# Designing a minibinder against a threonyl-tRNA synthetase editing domain-containing protein

The target is a threonyl-tRNA synthetase editing domain-containing protein.

Target sequence: MKILALHCDYVRYEPIEKEIKFAEEVEKKKYEVKEVLLLLTAIESNDNEDTIKKMIEEVKKVMKEIGAKRILLYPFAHLSKDLKKPSEALKLLIKIREEISKISELYSAPFGWNKSLELKVKGHPLAERLLTV

Starting binder sequence: RFEVVFSFSGGSPSLERELRRLVREVRRRFPNADDAELLRLLIRALRAFAHRHDVELRLTIYSQ

Co-folded model of the target and the binder:
Amino acid sequence: MKILALHCDYVRYEPIEKEIKFAEEVEKKKYEVKEVLLLLTAIESNDNEDTIKKMIEEVKKVMKEIGAKRILLYPFAHLSKDLKKPSEALKLLIKIREEISKISELYSAPFGWNKSLELKVKGHPLAERLLTV
Amino acid sequence: RFEVVFSFSGGSPSLERELRRLVREVRRRFPNADDAELLRLLIRALRAFAHRHDVELRLTIYSQ
């Protein structure tokens, strides 16, 4: 699993078009989340529930280091060339949402959509982190 | 495949050319970086550039 963690003043996204048949249902509008840890997340072929446990431990560490209290979980397959099958990736993403909601206020971007993404990364040295689990 | 488009306010044509040169330089210096690491390095470089020039930089990412 690859995660690009971005500590942002704001993130804006808009679902544009479904990329797959079983894309999650979402209202096609502009969304905005302020003061957020954005997790751009690629679910890889070998990821499983043990990978999720490791991810949650790394996310807790990052949140503590930077003082973040709000997460936007954002499916972003482009971080990897070794992706899990989309149907299986969605199952793991649902589990990740469950685990993150135990530790943070959570927002989640829809799976299976082409989306526009606009963001403003904060100016501190820990505002961009690449996590590999 | 994804596409990163950057824009800024308060800039000039010469500043935009400098920014594009910086983007090309990051890509040349890290030819073996995967897409995830390259995106991280680019975001860091662009944030430092915006701070040095006192401009606001916005990143728009298009994905397919």
């Amino acid at each position: 699993m690859k995660i690009l963690a971005l500590h942002c003043d704001y993130v804006r996204y808009e679902p544009i078009e479904k990329e797959i048949k079983f894309a999650e249902e979402v209202e096609k509008k502009k969304y905005e989340v302020k003061e957020v840890l954005l997790l751009l997340t690629a679910i890889e072929s070998n990821d499983n529930e043990d990978t999720i446990k490791k991810m949650i431990e790394e996310v807790k560490k990052v949140m503590k280091e930077i003082g973040a209290k709000r997460i936007l979980l954002y499916p972003f397959a482009h971080l990897s060339k070794d992706l899990k099958k989309p149907s299986e990736a969605l199952k793991l993403l649902i589990k990740i949402r469950e685990e993150i909601s135990k530790i943070s206020e959570l927002y989640s971007a829809p799976f299976g959509w082409n989306k526009s993404l606009e963001l403003k990364v904060k100016g501190h040295p820990l505002a961009e982190r690449l996590l590999t689990v | 495949r994804f596409e990163v488009v950057f824009s800024f306010s308060g800039g000039s044509p010469s500043l935009e050319r400098e920014l594009r040169r910086l983007v090309r330089e990051v890509r040349r210096r890290f030819p073996n970086a995967d897409d995830a690491e390259l995106l991280r390095l680019l975001i860091r470089a662009l944030r430092a550039f915006a701070h040095r020039h006192d401009v606001e930089l916005r990143l728009t990412i298009y994905s397919q």

All structures here are computer models, and every effect on binding is predicted from them rather than measured.

1. What does the binder mutation R47H predict for target engagement? Result: Probably stronger engagement in the model. The starting binder cannot be placed reliably on the target. With H47 in its second helix, it settles into position, and the histidine lies against target K120 and V121, hydrogen-bonding to the V121 backbone. A compact ring may fit beside this strand more easily than a long arginine. This design becomes the template, the best so far and the basis for further mutations.

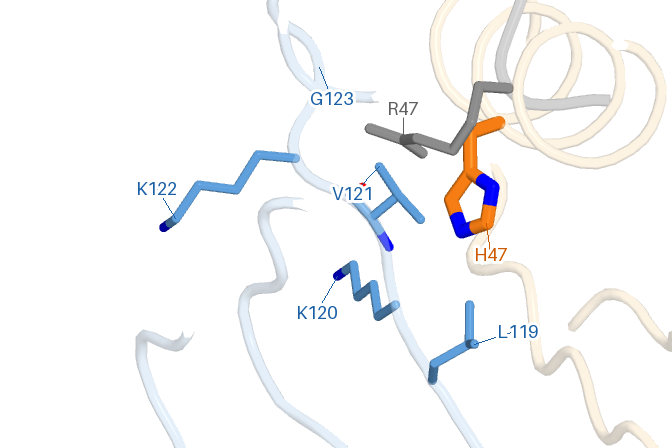
R47H beside target K120, V121 and K122, with the old side chain in gray, the new one in orange and target residues in blue. In every panel, a dashed line is a polar contact in that particular model; only those that persist from model to model count as bonds in the text.

2. True or false: relative to the template, H51R would favor binding? Result: True, as predicted. H51, a turn farther along the same helix, has no consistent partner, whereas R51 rests on target G123. Glycine leaves the backbone accessible, and the longer side chain plausibly reaches a surface that histidine misses. H51R joins the template.

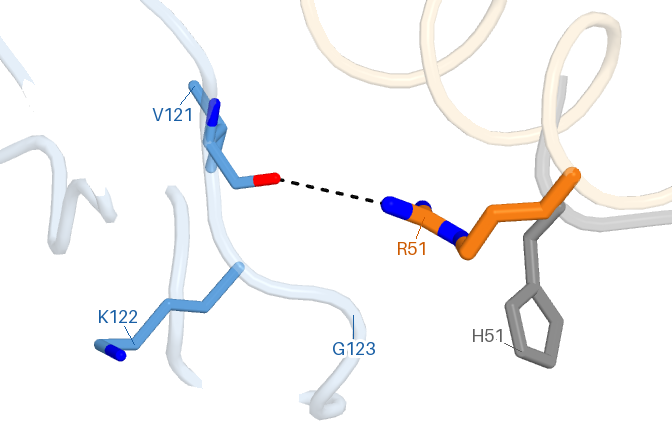
H51R with target V121, K122 and G123.

3. Is binding preserved, improved, or reduced following R44K? Result: Predicted binding is roughly preserved. Either residue at this second-helix position lies against target E128, so one flexible, positive side chain seems able to replace the other. Binder I43 loses contact with target V121 at no evident cost. The template keeps R44.

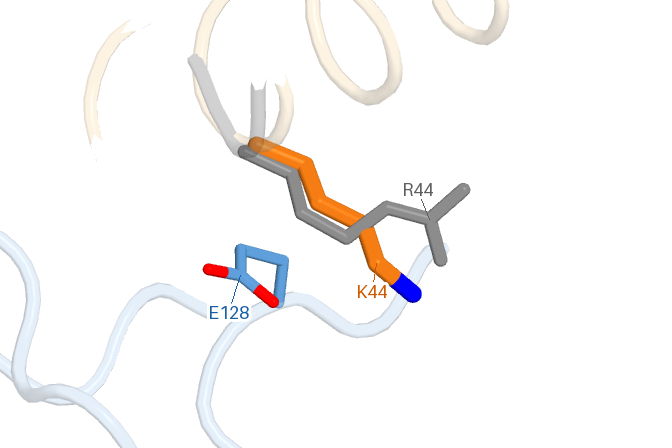
R44K next to target E128.

4. If R40Y were the only difference from the template, would binding remain the same? Result: No, it is predicted to decrease sharply. R40, in the second helix, touches target L4, E128 and R129; tyrosine keeps these and adds L130. Elsewhere, however, binder L39 leaves target F76 and binder I43 leaves target V121, while binder H47 trades target K120 for contacts with K122, G123 and E128. The rigid ring may gain local contact at the expense of how the whole helix sits. The template is unchanged.

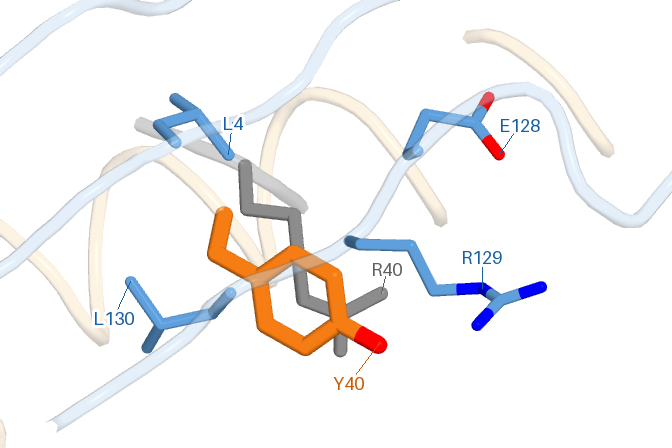
R40Y among target L4, E128, R129 and L130.

5. What consequence would you predict for target engagement from R1G? Result: Probably no change in modelled engagement. This residue opens the binder's first strand and hydrogen-bonds to target H78 through its backbone. Glycine makes the same bond, which suggests that the arginine side chain adds little. The template retains R1.

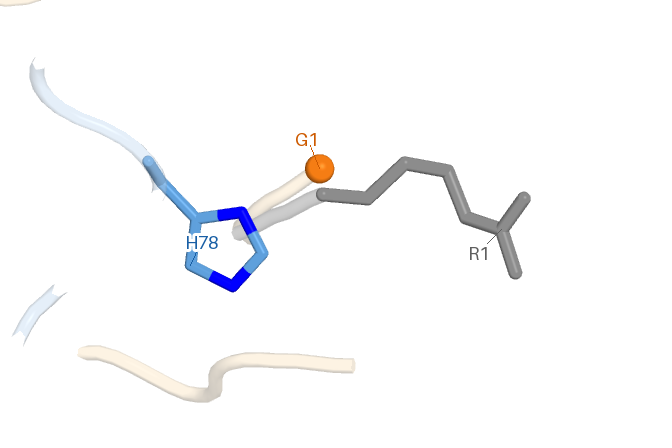
R1G near target H78.

6. True or false: relative to the template, R40Y + E56S + Y62R + S63E would favor binding? Result: True, and the predicted gain is large. In the binder's second strand, S63 already touches target F76 and pairs with the backbone of target K115. E63 keeps both, adds contact with target H78 and N114, hydrogen-bonds to H78 and the K115 backbone, and forms a salt bridge with K115. On the same strand, S56 meets target K120 where E56 had no stable partner, and R62 only grazes target K115 and S116 where Y62 rested on S116. In the helix, Y40 exchanges target E128 for L130. The binder also shifts: its D34 switches salt bridges from target K2 to K81, its I43 gains target E128, and its A36 and L39 lose target L130 and F76, respectively. The acidic E63 beside a lysine is an attractive explanation, but no mutation can take sole credit. Notice that R40Y, harmful alone, is accommodated in this company. All four enter the template.

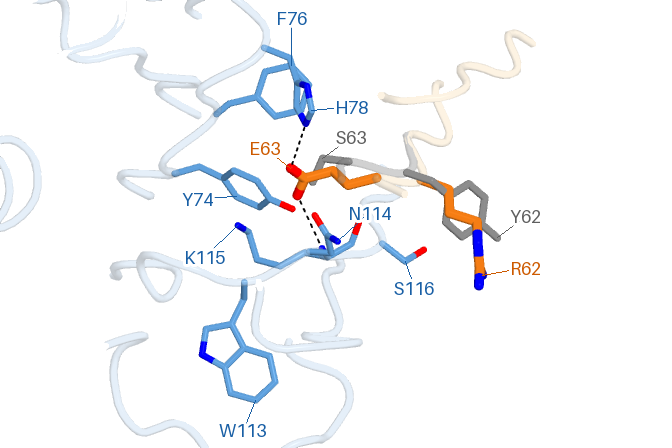
S63E + Y62R with target F76, H78, N114, K115 and S116.

7. Is binding preserved, improved, or reduced following H47R? Result: Greatly reduced, by prediction. Arginine keeps the histidine's contacts with target V121, E128 and the K122 backbone, and adds hydrogen bonds to the G123 and H124 backbones plus a salt bridge with E128. Meanwhile, binder D34 loses its salt bridge to target K81, and binder R51 leaves target P125. The local gains do not explain the outcome; making room for arginine may unsettle the wider interface. As in design 1, histidine is preferred, and it stays.

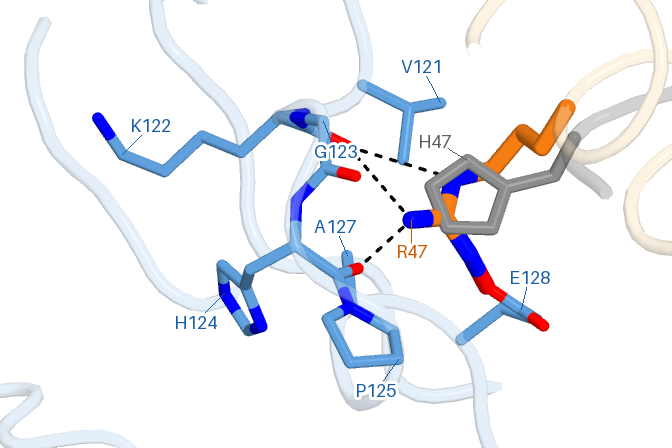
H47R with target V121, K122, G123, H124 and E128.

8. If R44K were the only difference from the present template, would binding remain the same? Result: Yes, it is expected to remain about the same. Lysine again takes over the contact with target E128. The swap is thus tolerated both before and after the binder's shift, and R44 is retained.

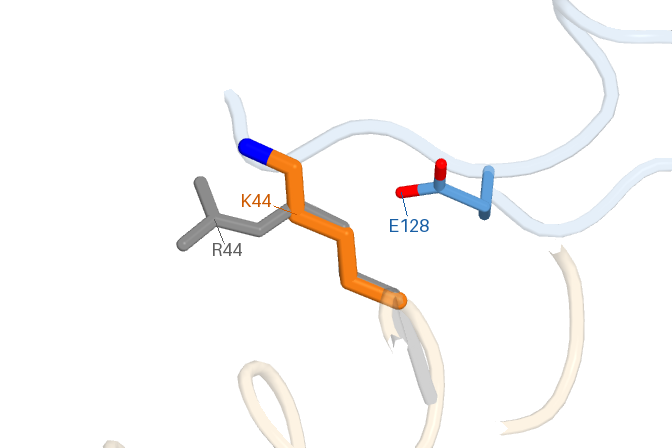
R44K alongside target E128.

9. What would you predict for target engagement after L59V? Result: Probably no change in computed engagement. Leucine and valine at this second-strand position both touch target L119 and pair with its backbone. Valine is smaller but still hydrophobic and well suited to strands, which may be all that is needed here. The template keeps L59.

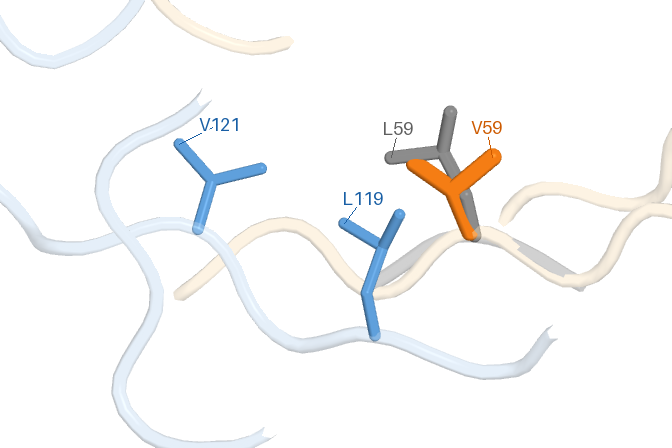
L59V opposite target L119 and V121.

10. True or false: relative to the template, T60R would favor binding? Result: False; predicted binding is essentially unaffected. T60, in the second strand, only brushes target L117 and E118, while arginine lies against E118 and forms a salt bridge. The cost of ordering a flexible side chain and stripping water from the charges may cancel that attraction. T60 stays.

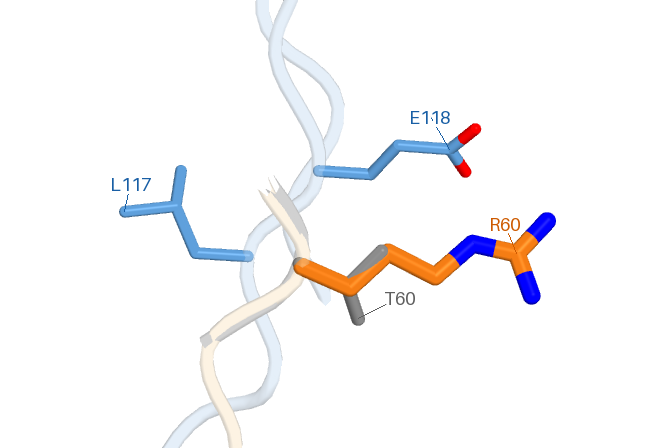
T60R with target L117 and E118.

11. Is binding preserved, improved, or reduced following R51T? Result: Reduced in the prediction. In the current template, R51 stretches from the helix across target loop residues G123, H124 and P125. Threonine scarcely reaches G123 and H124, and a new hydrogen bond from binder H47 to the target H124 backbone does not compensate. Together with design 2, this suggests that reach matters here. R51 remains.

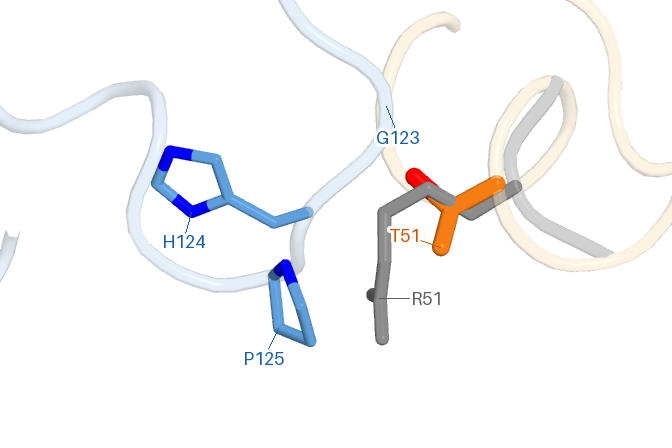
R51T beside target G123, H124 and P125.

12. If F2L + S9T + R51L + E63R were the only differences from the template, would binding remain the same? Result: No, it is predicted to decrease. In the first strand, L2 keeps target H78 but gives up F76, while T9 firms up a faint contact with target K120. L51 covers the same target loop as R51. R63 gains a salt bridge with target E19 and still touches N114, but loses the links to F76, H78 and K115. The helix also adjusts, with binder L39 moving from target L4 to F76 and binder I43 leaving target L6 and E128. Reversing the charge beside target K115 is a plausible cause, though this design cannot isolate it. None of these mutations is kept.

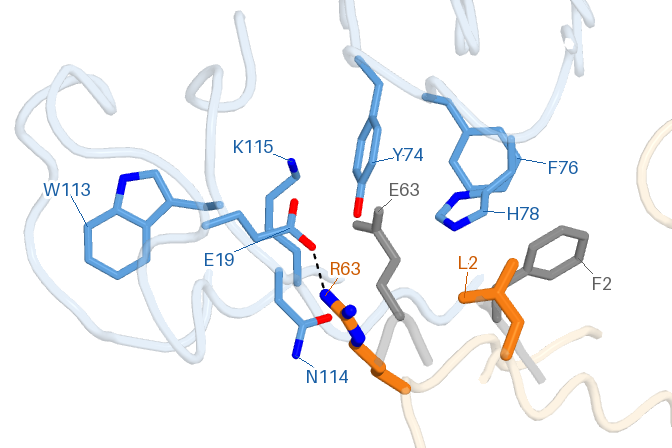
E63R + F2L with target E19, F76, H78, N114 and K115.

13. What is the likely consequence of D34S for target engagement? Result: Probably no change in predicted engagement. D34, in a binder loop, forms a salt bridge with target K81, which serine hardly touches. That charge pair appears dispensable, so its loss is unlikely by itself to explain design 7. The template keeps D34.

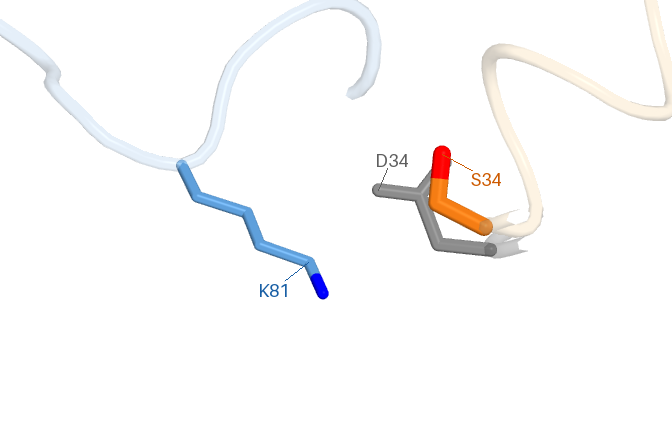
D34S near target K81.

14. True or false: relative to the template, S56Q would favor binding? Result: False; it is predicted to disfavor binding strongly. Glutamine maintains the serine's contact with target K120 and even adds a hydrogen bond. However, binder D34 swings from target K81 back to K2, and target E128 meets binder Y40 instead of I43. These changes partly reverse those in design 6, hinting that a small residue at this strand position permits a better overall fit. S56 stays.

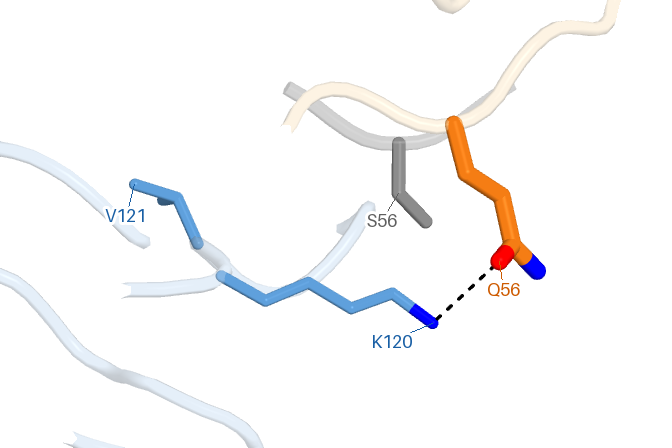
S56Q with target K120 and V121.

15. Is binding preserved, improved, or reduced following L39I? Result: Predicted binding is severely reduced. L39, in the second helix, rests on target L4; with isoleucine, the binder no longer has a dependable placement. Isoleucine branches closer to the backbone and may disturb the helix or its packing, although the contacts cannot establish why the effect is so large. L39 is retained.

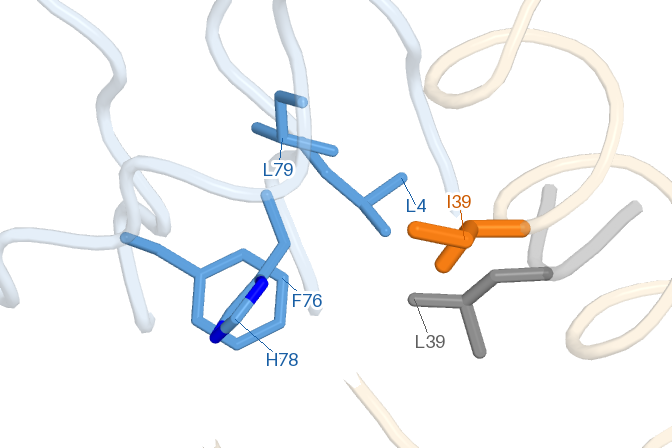
L39I among target L4, F76, H78 and L79.

16. If A36V were the only difference from the template, would binding remain the same? Result: Yes, modelled binding is about the same. Both residues touch target L79 from the second helix. With the bulkier valine, binder L39 and I43 lose target L4 and L6, respectively, without an evident penalty. Losing the L4 contact therefore seems insufficient to explain design 15. A36 stays.

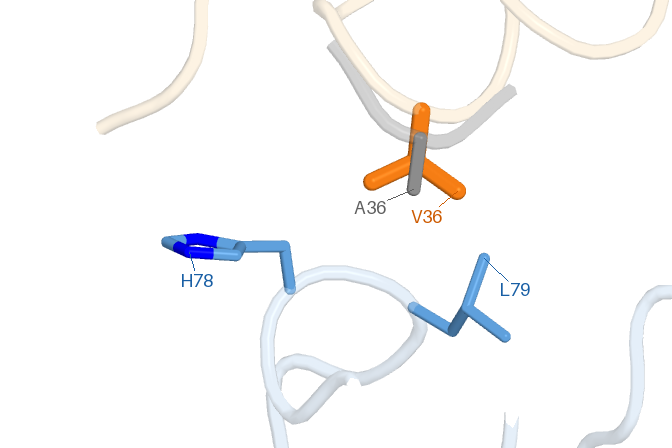
A36V beside target H78 and L79.

17. What would you predict for target engagement after R62A? Result: Probably no change in computed engagement. R62, in the second strand, only skims target K115 and S116, and alanine still brushes K115. The long, charged side chain apparently contributes little. The template is unchanged.

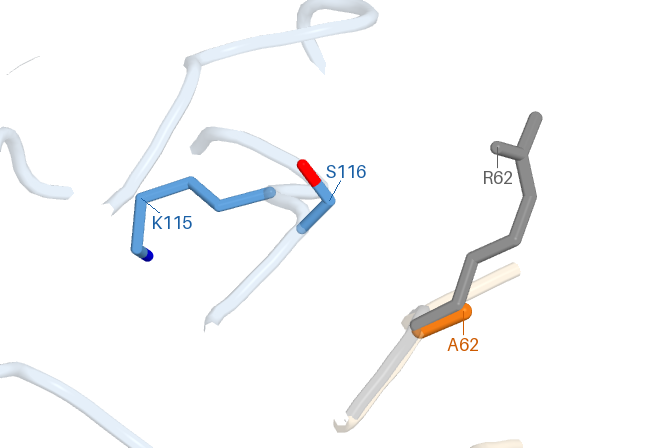
R62A with target K115 and S116.

The best design overall is design 6, which carries R40Y + R47H + H51R + E56S + Y62R + S63E. Its interface is modelled with confidence, and it is predicted to bind far better than the starting binder.

Final sequence: RFEVVFSFSGGSPSLERELRRLVREVRRRFPNADDAELLYLLIRALHAFARRHDVSLRLTIREQ

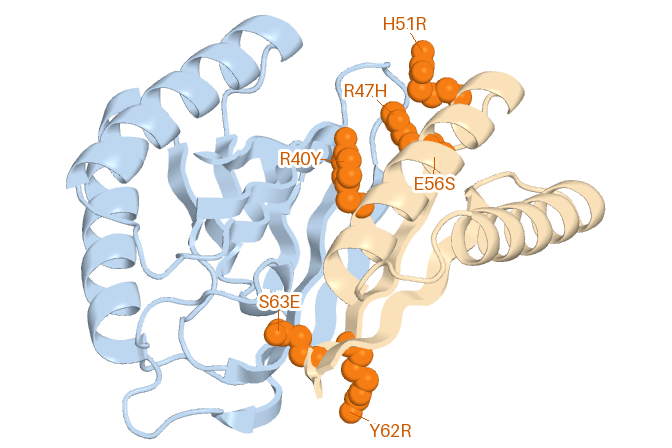
The whole final complex, with the target in pale blue, the binder in pale orange and side chains that differ from the start as orange spheres.

For this target, the predictions favor a binder that brings a strand and a helix to the surface together. Binder L57, L59, I61 and E63 pair backbone to backbone with target V121, L119, L117 and K115, respectively. The first three supply hydrophobic side chains, with valine also accepted at 59. The best design has an acid at 63, near target H78 and K115, and an aromatic F2 against target F76 and H78, although neither position is tested alone. At 56, small serine is favored over glutamine.

Along the binder's helix, the predictions favor leucine at 39, histidine at 47 beside target V121, and a side chain at 51 long enough to cover target G123 to P125. Binder I43 adds contact with target L6 and E128, while Y40 meets target L4, R129 and L130 but succeeds only alongside the accompanying strand mutations. Binder positions 1, 34, 36, 44, 60 and 62 tolerate the substitutions tried. The predictions argue against isoleucine at 39, arginine at 47, threonine at 51, glutamine at 56 and, less certainly, a positive charge at 63. They also caution against adding a hydrogen bond or salt bridge without checking how the rest of the binder sits.